# Substitutions in an antibody Fv designed against bacterial L-ectoine synthase

Target, L-ectoine synthase: MIVRYAEQEVNGPNYSTFETGTSLRLLTRVDGVGFSFHDTHLLANSTLNLWYKNHIEANYIIEGEGELENLETGEVFPVRPGFMYTLDKNDRHQMRTTTAMRIICVFTPALVGSEKHDQDGSYPLL

Starting Fv, with heavy (HC) and light (LC) chains each numbered sequentially: VH: EVQLVESGGGLVQPGGSLRLSCAASGFTDNFKLYHWVRQAPGKGLEWVAYILADSNNKSYADSVKGRFTISADTSKNTAYLQMNSLRAEDTAVYYCARQTYPSWLSLAYWGQGTLVTVSS VL: DIQMTQSPSSLSASVGDRVTITCRASQSSVSYVAWYQQKPGKAPKLLIYSTSSLQSGVPSRFSGSRSGTDFTLTISSLQPEDFATYYCQQGNSDPWTFGQGTKVEIK

Backbone model:
Amino acid sequence: MIVRYAEQEVNGPNYSTFETGTSLRLLTRVDGVGFSFHDTHLLANSTLNLWYKNHIEANYIIEGEGELENLETGEVFPVRPGFMYTLDKNDRHQMRTTTAMRIICVFTPALVGSEKHDQDGSYPLL
Amino acid sequence: EVQLVESGGGLVQPGGSLRLSCAASGFTDNFKLYHWVRQAPGKGLEWVAYILADSNNKSYADSVKGRFTISADTSKNTAYLQMNSLRAEDTAVYYCARQTYPSWLSLAYWGQGTLVTVSS
Amino acid sequence: DIQMTQSPSSLSASVGDRVTITCRASQSSVSYVAWYQQKPGKAPKLLIYSTSSLQSGVPSRFSGSRSGTDFTLTISSLQPEDFATYYCQQGNSDPWTFGQGTKVEIK
Repeated sequence: MIVRYAEQEVNGPNYSTFETGTSLRLLTRVDGVGFSFHDTHLLANSTLNLWYKNHIEANYIIEGEGELENLETGEVFPVRPGFMYTLDKNDRHQMRTTTAMRIICVFTPALVGSEKHDQDGSYPLL
Repeated sequence: EVQLVESGGGLVQPGGSLRLSCAASGFTDNFKLYHWVRQAPGKGLEWVAYILADSNNKSYADSVKGRFTISADTSKNTAYLQMNSLRAEDTAVYYCARQTYPSWLSLAYWGQGTLVTVSS
Repeated sequence: DIQMTQSPSSLSASVGDRVTITCRASQSSVSYVAWYQQKPGKAPKLLIYSTSSLQSGVPSRFSGSRSGTDFTLTISSLQPEDFATYYCQQGNSDPWTFGQGTKVEIK
């Protein structure tokens, strides 16, 4: 059994800041469970262009409102609490926040915990 | 000990300019989201602006858009507020404040404030 | 812009009283409210974040709650050091907004 408190992890190596917010990686590769688990916070009025070439990501919205666009198809989905989406085919996508947003994110394969998005919006394999 | 120290307040004529500084020390987290909040004499709190220090992500109150510019120098752990075209209604104590995890969408740390007086 | 409307604007109470301050958000998109205490000549101090979470070092007599768009700060047993002005605040949407404040006076 693995247990963690987010406020105890925020000053460690598994807390990453980026242009539009933060990602706290509460489970990482060294935990050996096959996926990583993230508590992600985004600022209001932000636009993120993302393309996970090396990972599948599932996302669950805890708080906030915005839009998700599939950049391959042009389809746009309203984002609100209780919305889930999974990038299962390396889908290029754009998240646009209207309000501040909190997202629970799961990646497979697991992140090491120190990764930052590259210029394409992907996490590198480490 | 974490600390925010504002400086740069003073007396200025309408139409003038001032630059406020907020020096941060003792913070260990990497989430450097600085805010300016002001309070006119005898009045309530009014949010002015925020900046995420390592990015161009900024936000302003409508009352200051086009006149005030928030900025940061992460190498100096300092945030700034450039105030141009100052008006009498900008007279206030200006507080620097900082978000931190887990107090999301709230201001856990405040400086002592610096007084700006805009008067003929 | 989201308006945060506090009530009452002021109140007087005795030491030991239960005090309740209400803050109404103009939109249901507000889900996280913070509460601050400010004493004369001092910076505001965070009491409650995320509607109901107590900030470190704040006495347990302070609590926060929500019902719909109404947010409440409660002081369960008022102490002499609780003389201050209290503000609610939202940051769910930009611009961030504060309530107009509630002055609490101790008889």

All structures and changes in binding described here were computed, not measured.

## LC p.Asp94Asn

LC Asp94, in CDR-L3, grazed target Ala44 and Asn45. Replacing it with asparagine appeared to impair predicted binding relative to the starting design, which remained the baseline. The variant could not be placed reliably on the target. Asparagine is similar in size but neutral, so the charge may have mattered, although the sparse contacts did not show why.

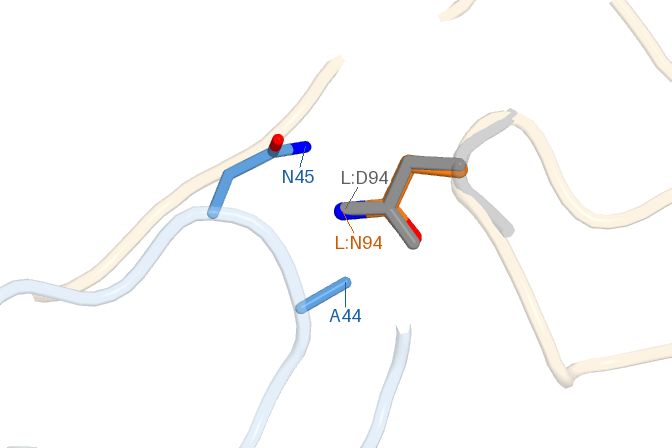
LC p.Asp94Asn overlaid on the baseline pose near target Ala44 and Asn45, with the old side chain gray, the new one orange and target residues blue. In every panel, a dashed line is a polar contact in that particular model; the text follows the consensus of the predictions, so the two can differ.

## HC p.Thr28Glu, p.Leu52Ala and p.Ser55Asn

HC Thr28, in CDR-H1, hydrogen-bonded to target Asn11. In CDR-H2, HC Leu52 lay against target Leu43, while HC Ser55 contacted target Glu19 and hydrogen-bonded to its backbone. In this triple variant, the predicted interaction was greatly weakened, and no dependable complex emerged. Shortening the leucine may have removed useful hydrophobic contact, but no substitution could be blamed individually.

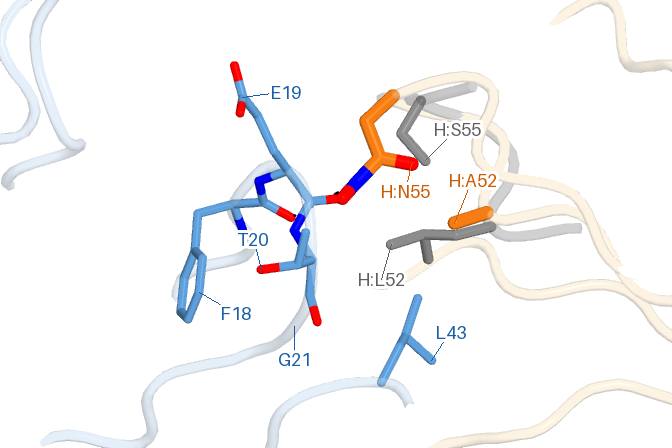
HC p.Ser55Asn and p.Leu52Ala beside target Glu19, Thr20 and Leu43.

## LC p.Asn92Ile

LC Asn92, in CDR-L3, formed a backbone-to-backbone hydrogen bond with target Ala100. According to the structural model, p.Asn92Ile left binding essentially unaffected, and it was not adopted. Isoleucine kept the bond and rested against target Glu63, Thr99 and Ala100, while HC Asn57 lost its hydrogen bond to target Ser46. Position 92 probably tolerated the change because its bond used the main chain.

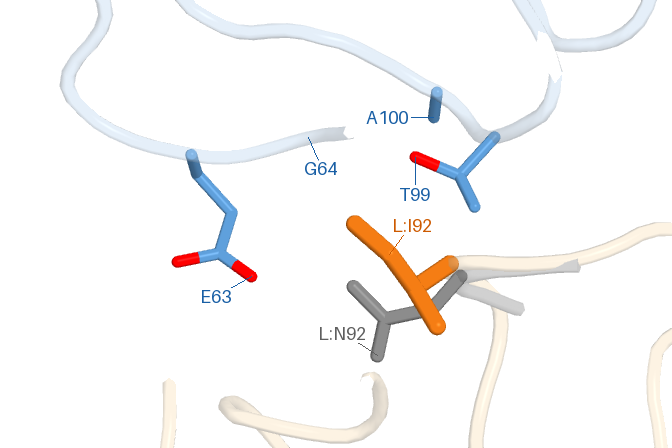
LC p.Asn92Ile with target Glu63, Thr99 and Ala100.

## LC p.Asp94Lys

Lysine reversed the charge of LC Asp94, which lightly touched target Ala44 and Asn45. The variant was predicted to leave the Fv much less able to bind, and its placement was uncertain. It fared worse than asparagine had, suggesting that positive charge, added length or both were unwelcome here.

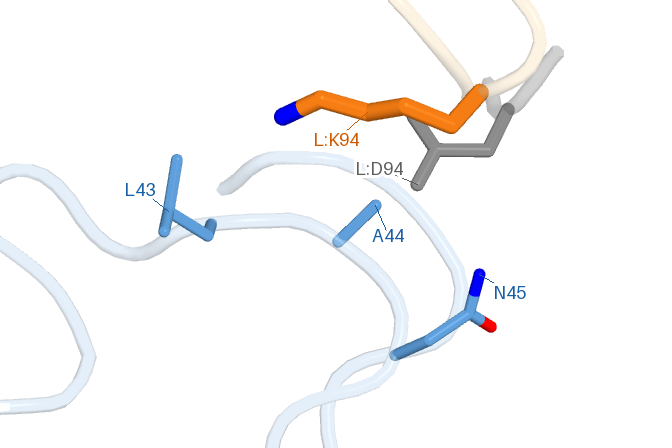
LC p.Asp94Lys overlaid on the baseline pose near target Leu43, Ala44 and Asn45.

## LC p.Ser31Arg

LC Ser31, in CDR-L1, hydrogen-bonded to target Glu63. For p.Ser31Arg, the model expected binding to fall sharply and gave no trustworthy arrangement of the complex. Arginine can pair with glutamate, but its long side chain may not have fitted where a small serine already reached its partner.

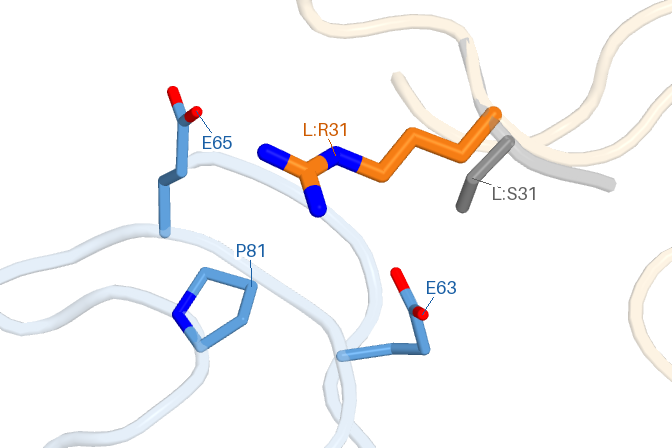
LC p.Ser31Arg with target Glu63, Glu65 and Pro81.

## LC p.Asp94Ile

Isoleucine put a branched hydrocarbon where LC Asp94 had brushed target Ala44 and Asn45. This appeared to impair modelled binding severely, leaving no reliable contacts to inspect. Taken with the asparagine and lysine variants, it suggested a preference for a short polar side chain, especially an acidic one in this baseline.

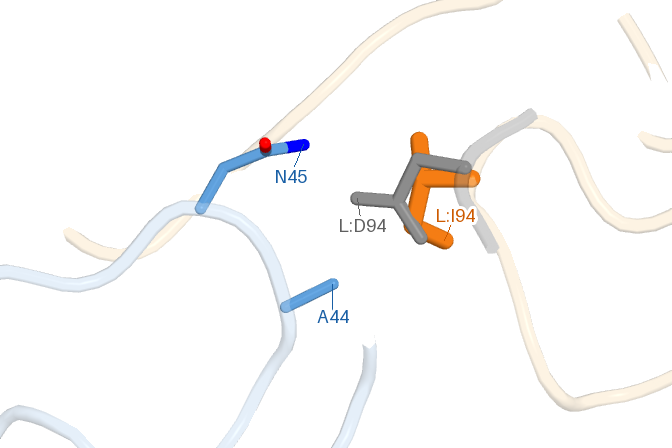
LC p.Asp94Ile overlaid on the baseline pose near target Ala44 and Asn45.

## LC p.Gly91Asp

LC Gly91, in CDR-L3, made marginal contact with target Ala100. In the p.Gly91Asp variant, the computed interaction was much weaker, and the binding geometry was unresolved. Adding a charged side chain may have crowded or reshaped the loop next to the backbone bond made by LC Asn92.

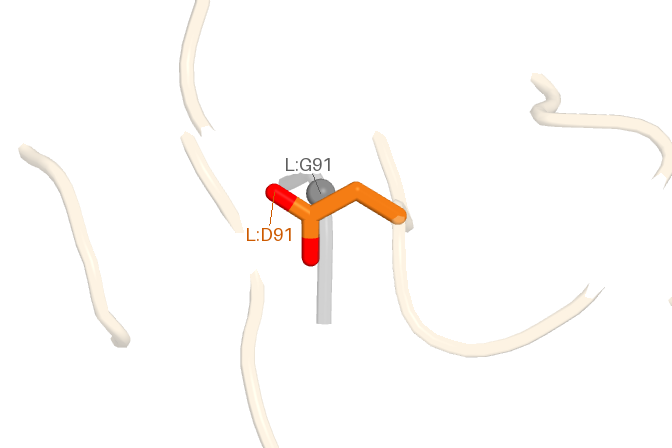
LC p.Gly91Asp, with no target residue near enough to be drawn.

## HC p.Tyr101Asn

HC Tyr101, in CDR-H3, nestled among target Ala6, Glu7, Val10, Leu24 and His41 and hydrogen-bonded to target Asp39. According to the structural model, p.Tyr101Asn decreased binding, and the variant had no well-defined position on the target. Asparagine was probably too short and polar to cover this partly hydrophobic patch while reaching the aspartate.

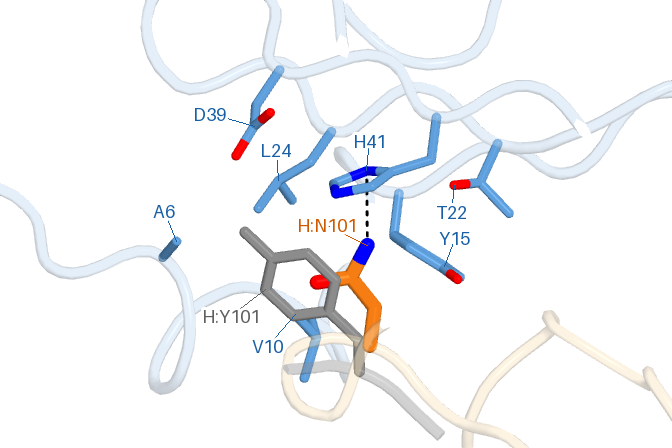
HC p.Tyr101Asn among target Ala6, Val10, Leu24, Asp39 and His41.

## HC p.Leu52Ile with LC p.Ser29His and p.Tyr32Arg

HC Leu52 contacted target Leu43. In CDR-L1, LC Ser29 skimmed target Glu63 and Glu65, and LC Tyr32 leaned on target Glu63. Together, the substitutions were predicted to leave the Fv far less able to bind. No credible complex resulted, and their effects could not be separated, although once again an arginine near the target's glutamates did not ensure a gain.

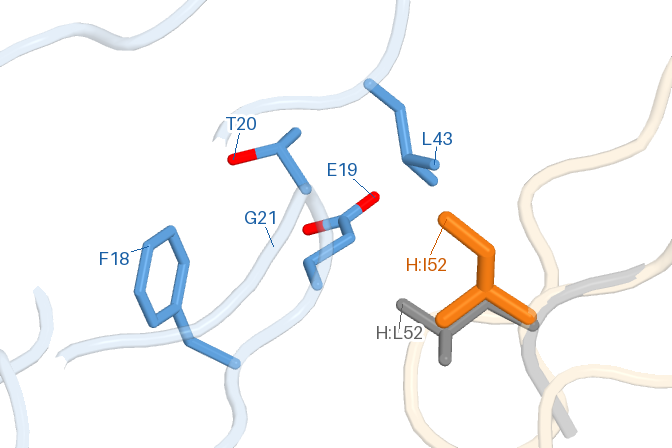
HC p.Leu52Ile overlaid on the baseline pose near target Glu19, Gly21 and Leu43.

## HC p.Pro102Gln

HC Pro102, in CDR-H3, sat against target Glu7. For p.Pro102Gln, the model expected binding to rise, and this variant replaced the starting design as the baseline.

Glutamine itself only grazed Glu7. Elsewhere, HC Asn30 gained hydrogen bonds to the backbone of target Val10 and, through its own backbone, to target Asn11. HC Thr28 now bonded to Asn11 through its main chain instead of its side chain. HC Phe31 lost contact with target Tyr15, and HC Asn57 lost its bond to target Ser46. Removing the rigid proline may have let the loops settle differently.

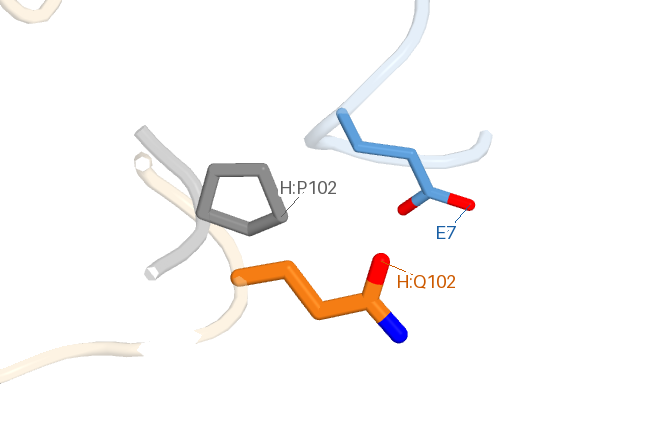
HC p.Pro102Gln beside target Glu7.

## HC p.Asn57Phe

In the new baseline, HC Asn57 of CDR-H2 touched target Leu43 and hydrogen-bonded to the backbone of target Glu19. Phenylalanine appeared to improve predicted binding and was carried forward. Its ring lay against target Thr20, Leu43 and Ser46. This broader nonpolar contact probably outweighed the loss of the asparagine's bond and of the backbone bonds from HC Thr28 and Asn30 to target Asn11.

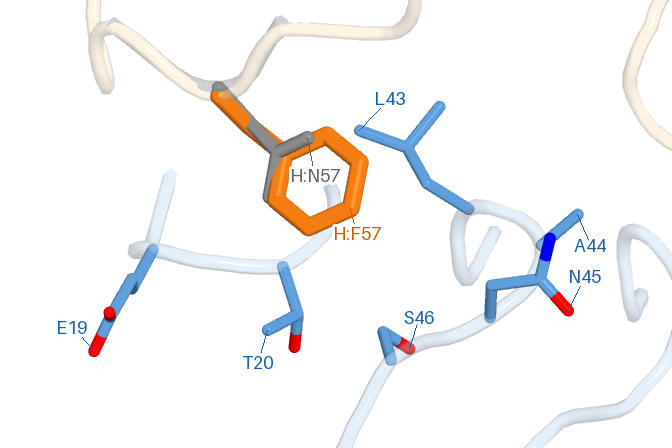
HC p.Asn57Phe with target Glu19, Thr20, Leu43 and Ser46.

## HC p.Thr28Tyr

HC Thr28 now scarcely reached target Asn11. In the p.Thr28Tyr variant, the predicted interaction was preserved, and the baseline was unchanged. The backbones of HC Tyr28 and Asn30 bonded to target Asn11, while HC Tyr101 lost its packing against target Asp39. The side chain at position 28 seemed to contribute little.

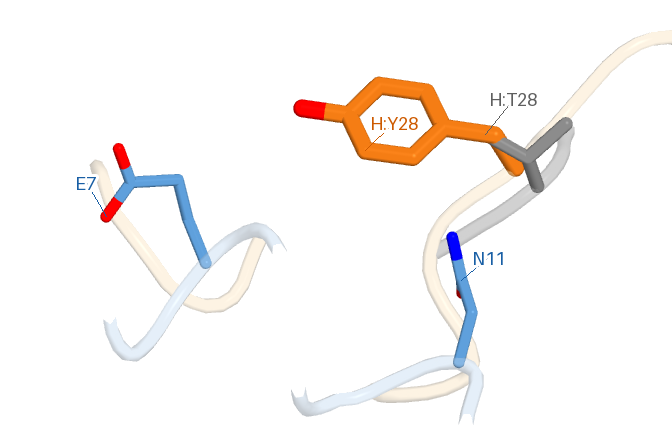
HC p.Thr28Tyr near target Glu7 and Asn11.

## HC p.Tyr101Met

HC Tyr101 contacted target Ala6, Val10, Tyr15, Leu24, Asp39 and His41, hydrogen-bonding to His41 and to both the side chain and backbone of Asp39. According to the structural model, p.Tyr101Met decreased binding, so tyrosine stayed.

Methionine kept contact with target Val10, Tyr15 and His41 but made none of those bonds. HC Trp104 also lost contact with target Glu63, Met101 and Arg102. Since neither asparagine nor methionine matched tyrosine, the site likely favored an aromatic ring and a hydroxyl together.

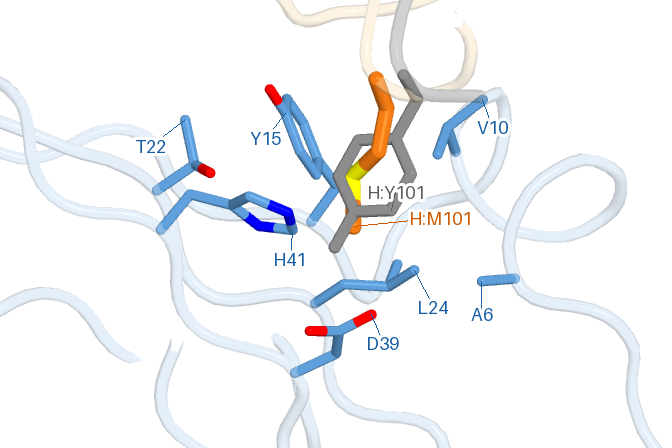
HC p.Tyr101Met among target Val10, Tyr15, Leu24, Asp39 and His41.

## HC p.Asp29Phe

HC Asp29, in CDR-H1, hydrogen-bonded through its backbone to target Asn11. The p.Asp29Phe variant was predicted to leave the Fv about as able to bind as before and was not retained. Phenylalanine made the same bond and added no contact, which probably explained why so large a chemical change mattered so little.

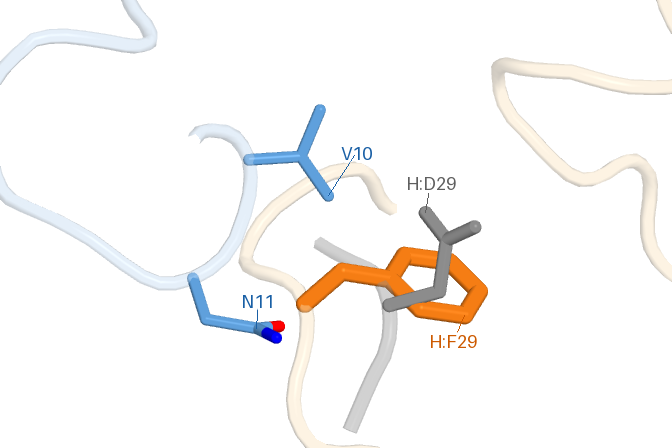
HC p.Asp29Phe beside target Val10 and Asn11.

## HC p.Phe31Tyr and p.Gln99Ser with LC p.Asp94Asn

HC Phe31, in CDR-H1, rested on target Thr22. HC Gln99, in CDR-H3, had no consistent target contact, and LC Asp94 now pressed against target Ala44. For the combination, the model expected binding to rise, and all three substitutions entered the baseline.

HC Tyr31 stayed on target Thr22, HC Ser99 also lacked steady contact, and LC Asn94 only brushed target Ala44 and Asn45. HC Trp104 lost contact with target Glu63 and Arg102. These changes did not explain the gain. LC p.Asp94Asn alone had been unfavorable in the starting design, so its cost may have been offset or altered in this setting.

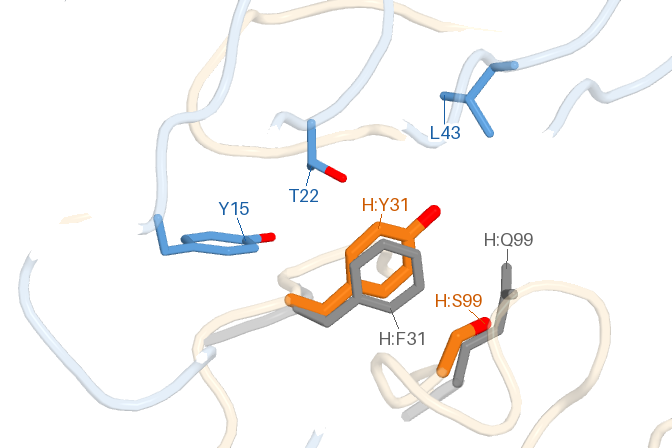
HC p.Phe31Tyr and p.Gln99Ser with target Tyr15, Thr22 and Leu43.

## HC p.Trp104Ser

HC Trp104, in CDR-H3, lay across target His41, Ala100 and Met101. Serine appeared to impair predicted binding severely and was not kept. It barely reached target His41, while HC Gln102 and Leu105 lost their packing against target Glu7 and Ala100, respectively. A new backbone bond from HC Asn30 to target Tyr15 did not compensate. The large indole probably both covered target surface and supported the surrounding loop.

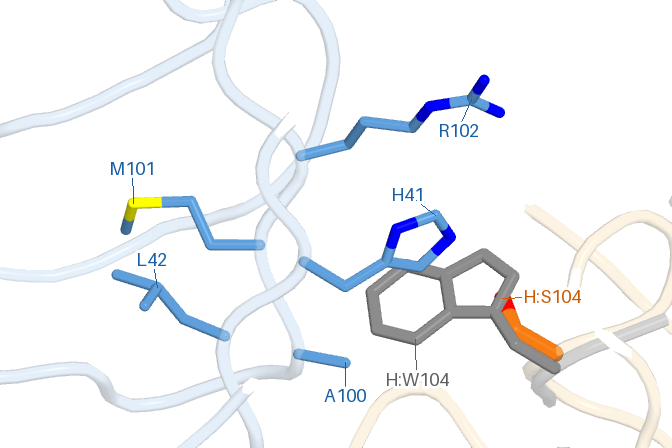
HC p.Trp104Ser with target His41, Ala100, Met101 and Arg102.

## HC p.Phe57Glu

HC Phe57 covered target Thr20, Leu43 and Ser46. In the p.Phe57Glu variant, the modelled interaction was weakened, so phenylalanine stayed.

Glutamate still touched target Leu43 but brought its negative charge close to target Glu19. HC Leu33, Gln102 and Leu105 lost their target packing, although HC Trp104 regained target Arg102 and LC Asn92 bonded to target Glu63. Charge repulsion and the missing ring were the likely costs, consistent with the earlier advantage of phenylalanine over asparagine.

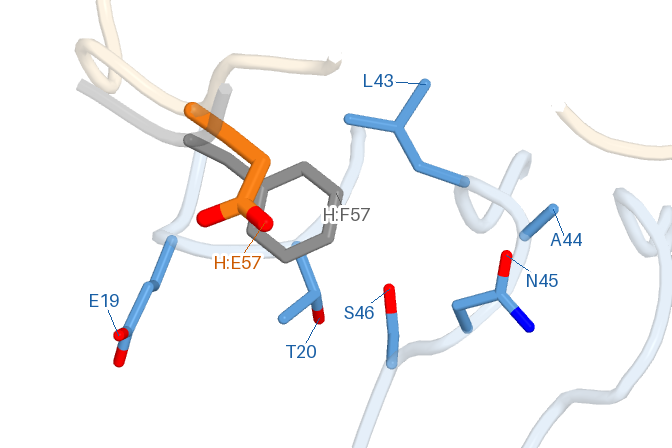
HC p.Phe57Glu with target Glu19, Thr20, Leu43 and Ser46.

## The resulting design and what the predictions favored

The best design carried HC p.Phe31Tyr, p.Asn57Phe, p.Gln99Ser and p.Pro102Gln, together with LC p.Asp94Asn. It was predicted to bind far better than the starting Fv, with a confidently modelled interface.

Its sequence: VH: EVQLVESGGGLVQPGGSLRLSCAASGFTDNYKLYHWVRQAPGKGLEWVAYILADSNFKSYADSVKGRFTISADTSKNTAYLQMNSLRAEDTAVYYCARSTYQSWLSLAYWGQGTLVTVSS VL: DIQMTQSPSSLSASVGDRVTITCRASQSSVSYVAWYQQKPGKAPKLLIYSTSSLQSGVPSRFSGSRSGTDFTLTISSLQPEDFATYYCQQGNSNPWTFGQGTKVEIK

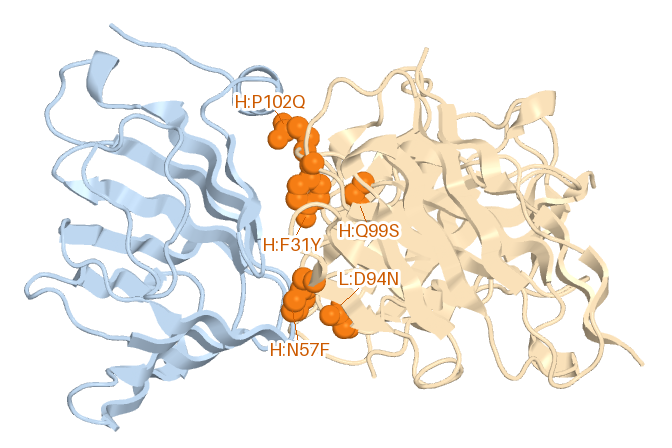
The whole final complex, with the target pale blue, the binder pale orange and side chains that differ from the start as orange spheres.

The predictions favored an interface built around large aromatic side chains. HC Tyr101 covered the target patch around Val10, Tyr15 and Leu24 while bonding to Asp39, and HC Trp104 spanned target His41, Ala100 and Met101. Around target Leu43, phenylalanine was preferred at HC 57, alongside HC Leu33, Tyr50 and Leu52, none of which was tested alone. Glutamine was preferred to proline at HC 102, possibly for loop flexibility.

On the light chain, the predictions favored small residues: serine at LC 31 facing target Glu63, glycine at LC 91 and a short polar side chain at LC 94. Asparagine there was supported only in combination with HC Tyr31 and Ser99. HC 28, HC 29 and LC 92, which could bond through their backbones, each accepted a bulkier or more hydrophobic residue without a predicted gain.

The predictions argued against shrinking either CDR-H3 aromatic, placing an acid at HC 57 near target Glu19, or introducing aspartate at LC 91, lysine or isoleucine at LC 94, or arginine at LC 31, despite the opposite charge nearby.